User: The target is a DUF4168 domain-containing protein from Hymenobacteraceae.

Target sequence: MKRLVYTLALVLLVSLTTFAQTGTAEQRAKNLSDKMIRELQLNNFQSRKLREINLKNAQKMVDFENKFANNPAELEKCINGVCKERDVELERLLSTAQYSQYYGARKSFNSFDRQYAQLLQKENGRVAKTLVAQDKTDAKRSFPEPQAAIIKESSPKN

Starting minibinder: NEELKKELKELVEEYLKKKEEEEEKAKKGDPEKAKEIKKEIELVKKMYRQAIKEDDADTLKMIIRAIKRDLKEM

The two are predicted to dock like this:
Amino acid sequence: MKRLVYTLALVLLVSLTTFAQTGTAEQRAKNLSDKMIRELQLNNFQSRKLREINLKNAQKMVDFENKFANNPAELEKCINGVCKERDVELERLLSTAQYSQYYGARKSFNSFDRQYAQLLQKENGRVAKTLVAQDKTDAKRSFPEPQAAIIKESSPKN
Amino acid sequence: NEELKKELKELVEEYLKKKEEEEEKAKKGDPEKAKEIKKEIELVKKMYRQAIKEDDADTLKMIIRAIKRDLKEM
């Protein structure tokens, strides 16, 4: 009985952690793409391709951020490489006017994405701490219904 | 990269000359189009200045290809 509860709780913790990391790249890509689509006035075809490009590049950035968490010089080099790849991909997708606007706004788009990534890291840390505290509580009691406080903490700013 | 910068300068000058001619024609019949063309001219000038300052060969080559492609259609 108690071993089965611990096994189920452990599986839930692993699943949520994995989902949060995968969701980080998807959330960053969506957030950045929405800003670019609005500011560059992209058509439907360009918007679909931009979302694909930004998702792929966000996945690379997250992977480098994890791999080089303790090596800021190498991380910066790798992130700059992803940004250069994005410049090439967008030049092929955008008109000259759209690309000229993108090129002039590159630092703003990059700063917007970095700020959002920092926000997501803070939100993921709160979710992880909440789940650890809930897990400790559940381990001492058999389980109850979810508490409203957990729900309040999970979505105040969306 | 001095050869790439020289080539880019010549291409951007040709592009802007043609765009300025388009702007002048649009002023007579379609002032909103003329405003859009003027905005495009300023964006391309800004991109050119930033690309020269960045001085990255791959970036310069990419922009040269983009301007050449547009000039063929103009």
């Amino acid at each position: 009985m108690k071993r089965l509860v611990y096994t189920l709780a452990l599986v839930l913790l692993v699943s949520l952690t994995t989902f949060a990391q995968t969701g980080t790249a998807e959330q960053r890509a969506k957030n950045l793409s929405d800003k670019m689509i609005r500011e560059l006035q992209l058509n439907n075809f360009q918007s679909r391709k931009l979302r694909e490009i930004n998702l792929k590049n966000a996945q690379k950035m997250v992977d480098f951020e994890n791999k080089f968490a303790n090596n800021p010089a190498e991380l910066e080099k790798c992130i700059n490489g992803v940004c250069k790849e994005r410049d090439v991909e967008l030049e092929r997708l955008l008109s000259t006017a759209q690309y000229s606007q993108y090129y002039g706004a590159r630092k703003s788009f990059n700063s917007f994405d970095r700020q959002y990534a920092q926000l997501l890291q803070k939100e993921n840390g709160r979710v992880a701490k909440t789940l650890v505290a809930q897990d400790k509580t559940d381990a001492k009691r058999s389980f109850p219904e979810p508490q409203a406080a957990i729900i309040k903490e999970s979505s105040p700013k969306n | 990269n001095e050869e790439l910068k020289k080539e880019l300068k010549e291409l951007v000058e040709e592009y802007l000359k043609k765009k300025e001619e388009e702007e002048e024609k649009a002023k007579k019949g379609d002032p909103e189009k003329a405003k859009e063309i003027k905005k495009e001219i300023e964006l391309v000038k800004k991109m050119y200045r930033q690309a020269i300052k960045e001085d990255d060969a791959d970036t310069l080559k990419m922009i040269i290809r983009a301007i050449k492609r547009d000039l063929k259609e103009m």

Model: All structures and binding effects here come from computation, not measurement.

User: Would you expect Leu43→Gln + Arg69→Lys in the binder to destabilise the complex?

Model: Yes, it is likely destabilised. In the parent, the best design so far, Leu43 on helix 2 touches target Gln101, and Arg69 on helix 3 forms a salt bridge with target Glu91. The variant cannot be placed reliably, and either substitution could be responsible.

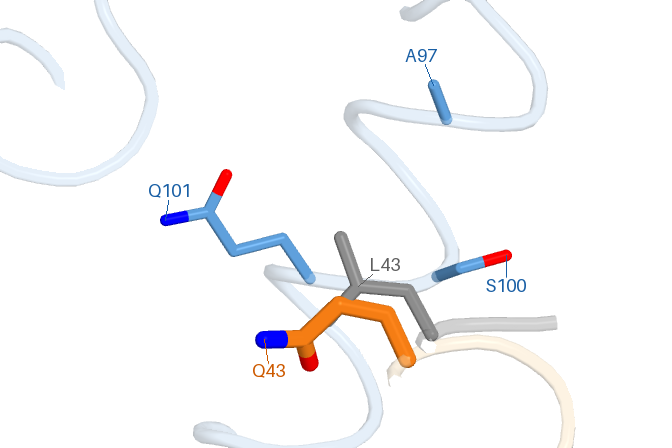
Leu43→Gln near target Ala97, Ser100 and Gln101, with the old side chain gray, the new orange and the target blue. Only one of the repeated predictions is pictured each time, with dashes for its possible hydrogen bonds; the text counts only contacts that most of the models share.

User: Is the Asp56→Trp variant better, worse or the same for binding?

Model: Worse, by prediction. Asp56, in a binder loop, only grazes target Lys84. A bulky, uncharged ring may suit that lysine less than an acid does, but the variant's position is uncertain.

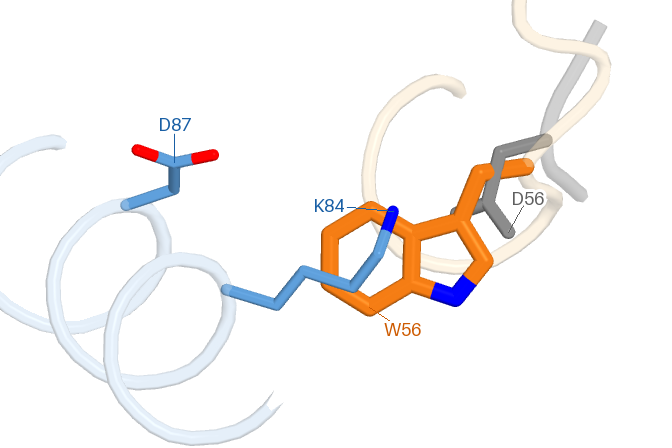
Asp56→Trp near target Lys84 and Asp87.

User: Is the binder improved by Leu43→Thr?

Model: It appears not; predicted binding worsens, with no dependable arrangement. Threonine is shorter and more polar, so it may not reproduce leucine's contact with target Gln101.

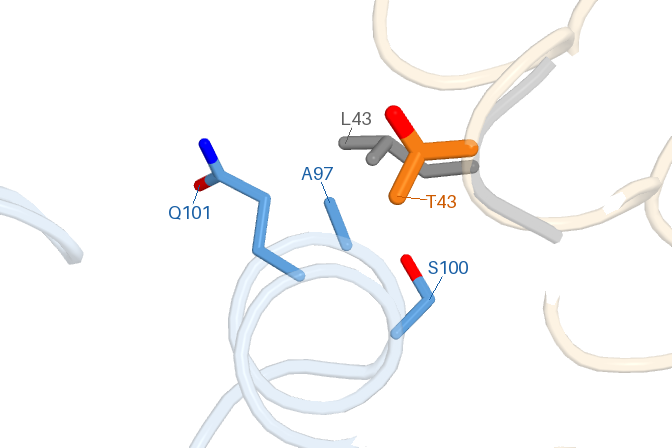
Leu43→Thr near target Ala97, Ser100 and Gln101.

User: Is Met47→Asp a gain or a loss?

Model: A predicted loss. Met47, on helix 2, lies against target Tyr99, Ser100 and Tyr103. No clear binding mode emerges, plausibly because burying a charge beside those rings is costly.

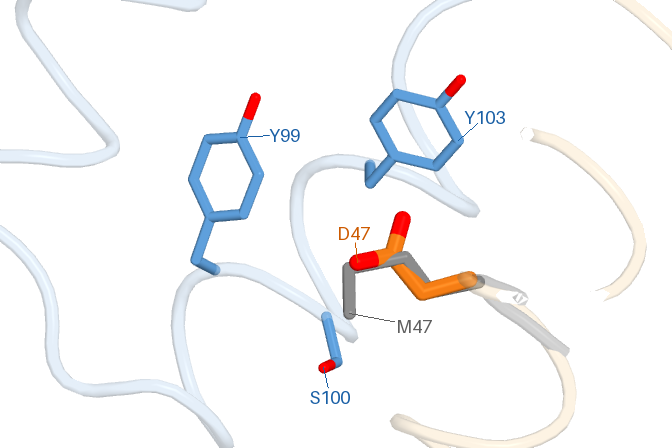
Met47→Asp overlaid on the parent's pose, near target Tyr99, Ser100 and Tyr103.

User: Does Glu40→Leu make a weaker or stronger partner?

Model: Much stronger, the predictions say. On helix 2, Glu40 touches target Ala97, while leucine also reaches Thr96, perhaps favoring their methyl groups. This becomes the parent.

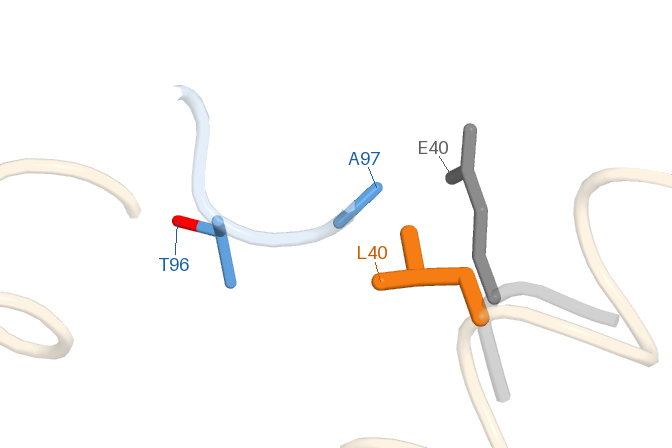
Glu40→Leu beside target Thr96 and Ala97.

User: Would Leu43→Ser + Ala51→Phe destabilise the complex?

Model: Yes, likely by a lot. Leu43 now meets target Ser100 and Gln101, and Ala51, also on helix 2, meets target Tyr103. Serine could leave a gap or phenylalanine could crowd the tyrosine, but no reliable structure tells which.

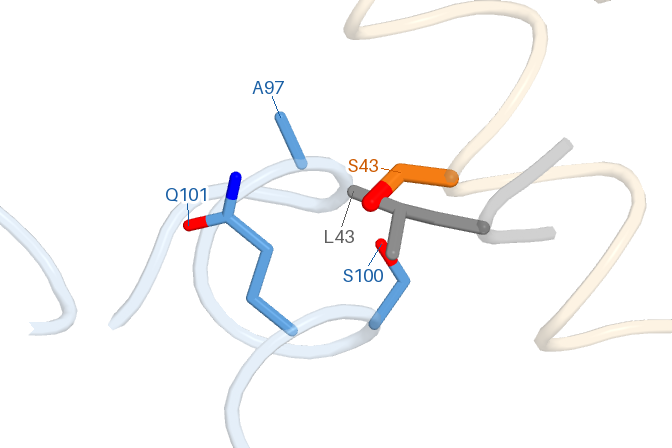
Leu43→Ser near target Ala97, Ser100 and Gln101.

User: How does Ile67→Val compare with the parent?

Model: It is predicted to bind worse. Neither side chain at this helix 3 position keeps steady contact with the target, so the contacts offer no explanation.

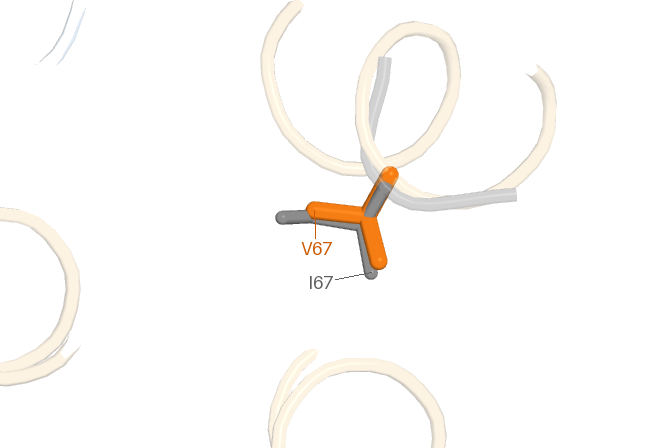
Ile67→Val, with no target residue close enough to draw.

User: Does Glu54→Trp + Asp70→Gln improve the binder?

Model: It appears not; modelled binding worsens sharply. Glu54, on helix 2, hydrogen-bonds to target Tyr103 and pairs with target Arg106. Asp70, on helix 3, hydrogen-bonds to target Thr96. The variant's placement is uncertain; one or both acids may matter.

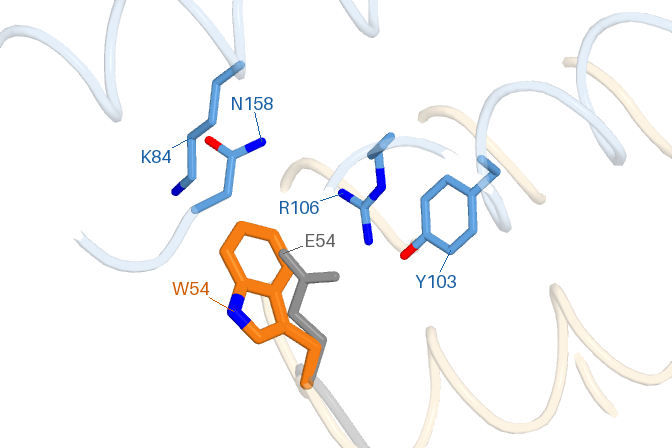
Glu54→Trp overlaid on the parent's pose, near target Tyr103 and Arg106.

User: In your view, is Leu43→Ile + Ala66→Asn a gain or a loss?

Model: A predicted gain, and the new parent. Ile43 keeps leucine's contacts with target Ser100 and Gln101. On helix 3, Ala66 simply touches target Glu91, whereas Asn66 also hydrogen-bonds to target Thr96 and the backbone of Glu91 and Leu94. An amide suits such exposed backbone, though the two substitutions cannot be credited separately.

Elsewhere, binder Tyr15 reaches Thr96, and binder Arg69 and Asp70 gain bonds to the target backbone. Binder Leu40 loses Thr96, Met47 loses Tyr99, and Asp56 loses a salt bridge to Lys84.

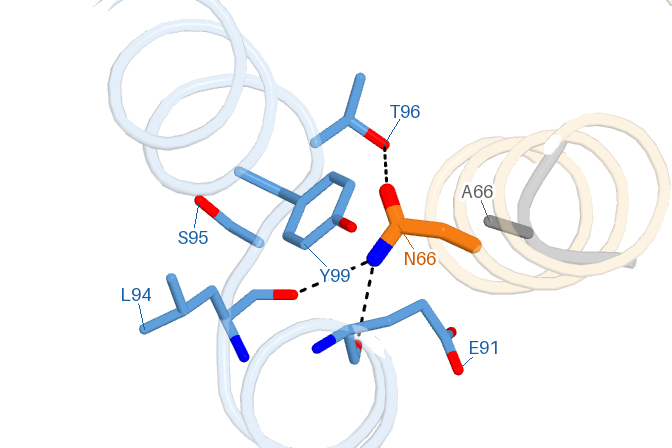
Ala66→Asn beside target Glu91, Leu94, Thr96 and Tyr99.

User: Is the Met62→Ala + Asn66→Ala variant a weaker or stronger partner?

Model: Far weaker, as modelled. Met62, on helix 3, spans target Asp87, Val88 and Glu91; alanine reaches only Glu91. Ala66 bonds through its backbone but lacks the amide's hydrogen bonds. Binder Thr59 also loses target Tyr103, and Asp70 its bond to the Thr96 backbone. Either truncation could contribute.

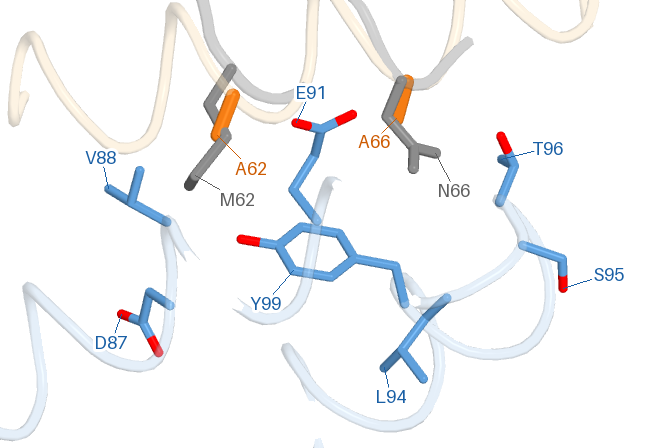
Met62→Ala + Asn66→Ala near target Asp87, Val88, Glu91, Leu94 and Thr96.

User: Would you expect Tyr15→His to destabilise the complex?

Model: Yes, the predicted destabilisation is large. Both rings touch target Thr96 from helix 1, but with histidine, binder Asp70 loses its hydrogen bond to that residue's backbone. The larger tyrosine may help hold this region in place.

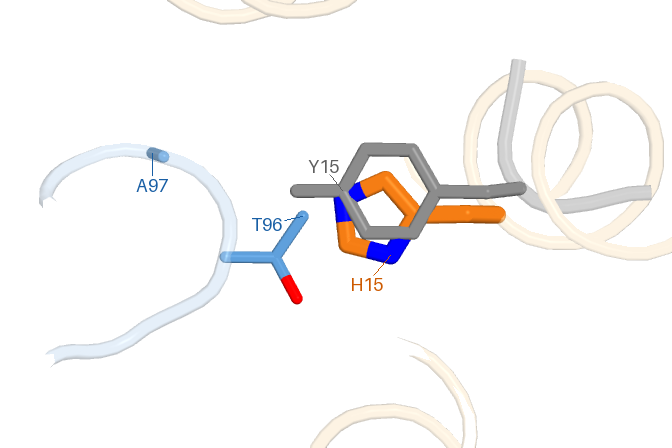
Tyr15→His beside target Thr96 and Ala97.

User: Is Gln50→Leu better, worse or the same?

Model: Better, by prediction, so it is carried forward. Both side chains rest against target Tyr103 from helix 2, and nonpolar leucine probably suits the aromatic ring better than an amide does.

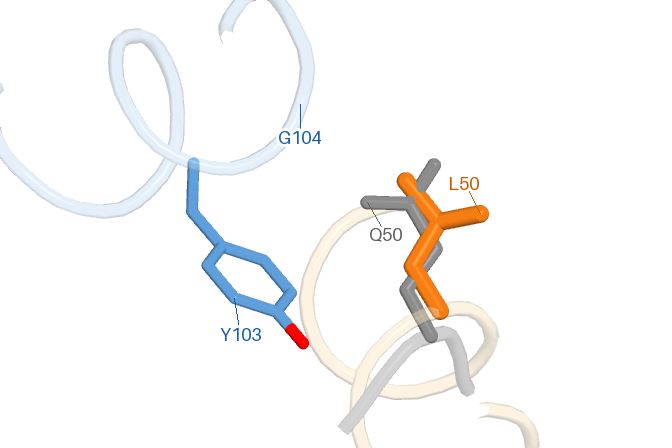
Gln50→Leu beside target Tyr103 and Gly104.

User: Is the binder improved by Asn66→Lys + Arg69→Leu?

Model: It appears not; computed binding worsens. Lys66 keeps bonds to the backbone of target Glu91 and Leu94 and adds a salt bridge to Glu91, but loses asparagine's hydrogen bonds with Thr96. Leu69 gives up arginine's salt bridge to Glu91 and its bonds to the target backbone. New contacts elsewhere, including with target Gly104, apparently do not compensate.

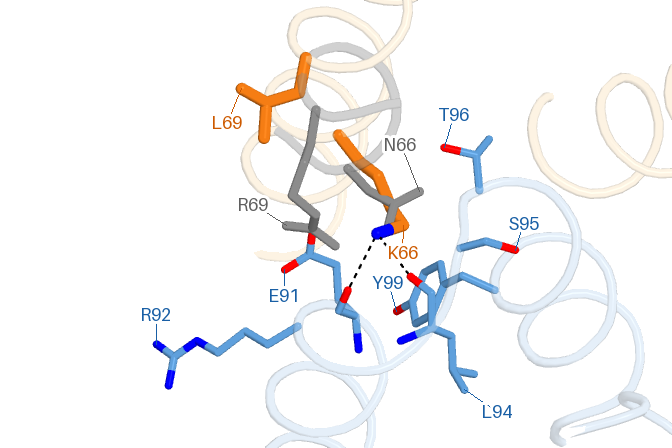
Asn66→Lys + Arg69→Leu near target Glu91, Leu94, Ser95 and Thr96.

User: On this parent, is Ile67→Val a gain or a loss?

Model: Seemingly neither; the prediction is a wash. Both side chains just brush target Thr96. The earlier loss does not recur, so the effect seems to depend on context. Ile67 stays.

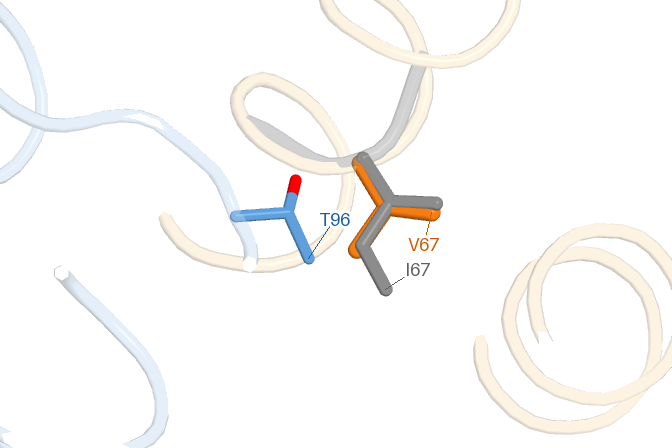
Ile67→Val near target Thr96.

User: Does Met62→Phe make a weaker or stronger partner?

Model: Weaker, in the model. Phenylalanine touches the same target Asp87, Val88 and Glu91, and a few contacts appear elsewhere, so the contacts do not explain it. The rigid ring may simply fit less comfortably.

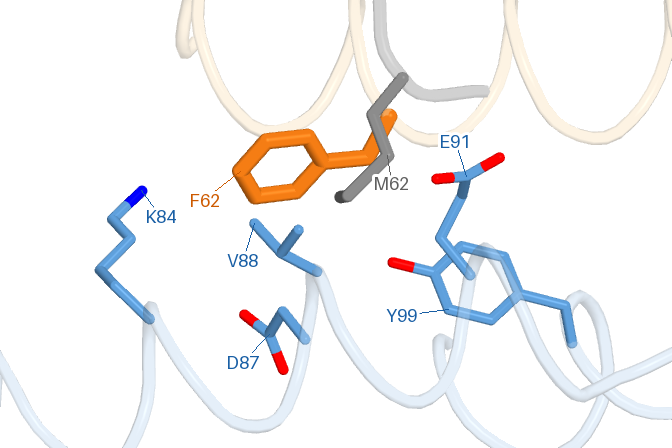
Met62→Phe beside target Asp87, Val88 and Glu91.

User: Would Leu40→Glu + Met62→Ile destabilise the complex?

Model: No, it is likely stabilised, and both substitutions are kept. Glu40, like leucine in this parent, touches target Ala97. Ile62 retains target Val88 and Glu91 and trades Asp87 for Tyr99, a more natural neighbor for a hydrophobic side chain. Binder Leu50 gains a backbone hydrogen bond to target Tyr103 and Arg65 settles against Glu91, while Asn66 shifts some bonding from Thr96 to Glu91.

Leu40 had already lost its extra Thr96 contact, which may make it dispensable, but neither substitution's effect is isolated.

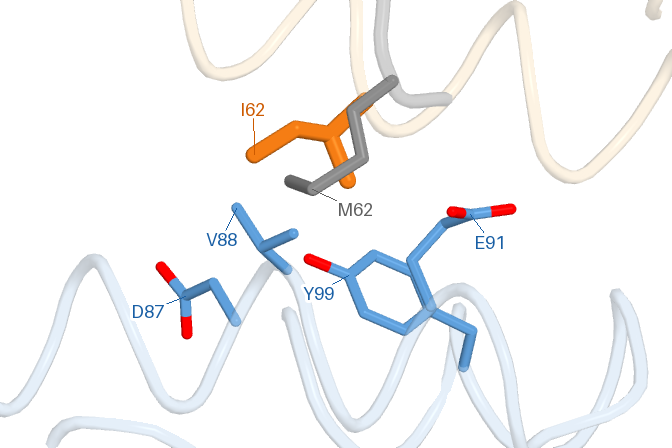
Met62→Ile near target Asp87, Val88, Glu91 and Tyr99.

User: How does Arg65→Trp + Asn66→Gln compare with the parent?

Model: Far worse, by prediction, with no trustworthy placement. Arg65, on helix 3, forms a salt bridge with target Glu91 that tryptophan cannot make. Glutamine may be too long to repeat Asn66's bonds to target Glu91, Leu94 and Thr96. Either could be the cause.

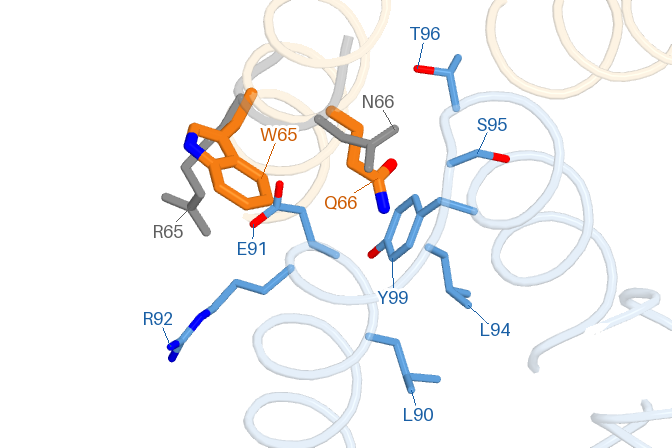
Arg65→Trp + Asn66→Gln overlaid on the parent's pose, near target Glu91, Leu94 and Thr96.

User: Which design is best overall?

Model: The one from the Leu40→Glu + Met62→Ile round. It differs from the start by Leu43→Ile + Gln50→Leu + Met62→Ile + Ala66→Asn and is predicted to bind far better, with a confidently modelled interface.

Final sequence: NEELKKELKELVEEYLKKKEEEEEKAKKGDPEKAKEIKKEIEIVKKMYRLAIKEDDADTLKIIIRNIKRDLKEM

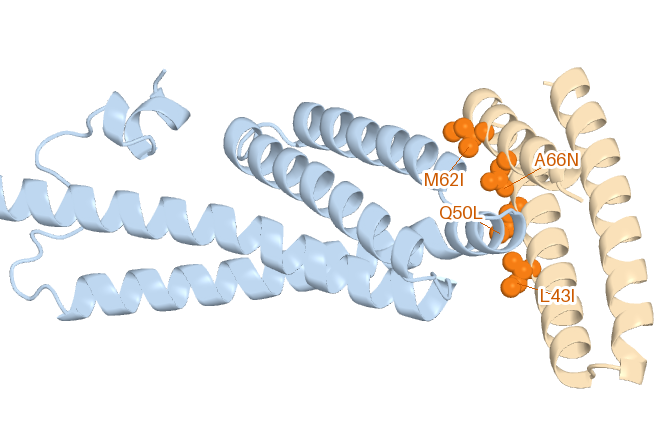
The final complex, with the target pale blue, the binder pale orange and the side chains that differ from the start as orange spheres.

User: What does this target want from a binder?

Model: The predictions favor nonpolar side chains along target Tyr99 to Tyr103: binder Ile43, Met47, Leu50, Ala51 and Ile63, with Ile62 reaching Val88 and Tyr99. Binder Glu54 adds a bond to Tyr103 and a salt bridge to Arg106.

From target Glu91 to Thr96, they favor polar partners: binder Arg65 and Arg69 for the acid, and Asn66 and Asp70 for the backbone and threonine, with Tyr15 alongside. Several of these preferences rest on paired substitutions, so they are less certain. Position 40 can hold leucine or glutamate, depending on context.

The predictions argue against polar residues at binder position 43, aspartate at 47, histidine at 15, tryptophan at 56 and phenylalanine at 62, and against disturbing the hydrogen bonds around Asn66.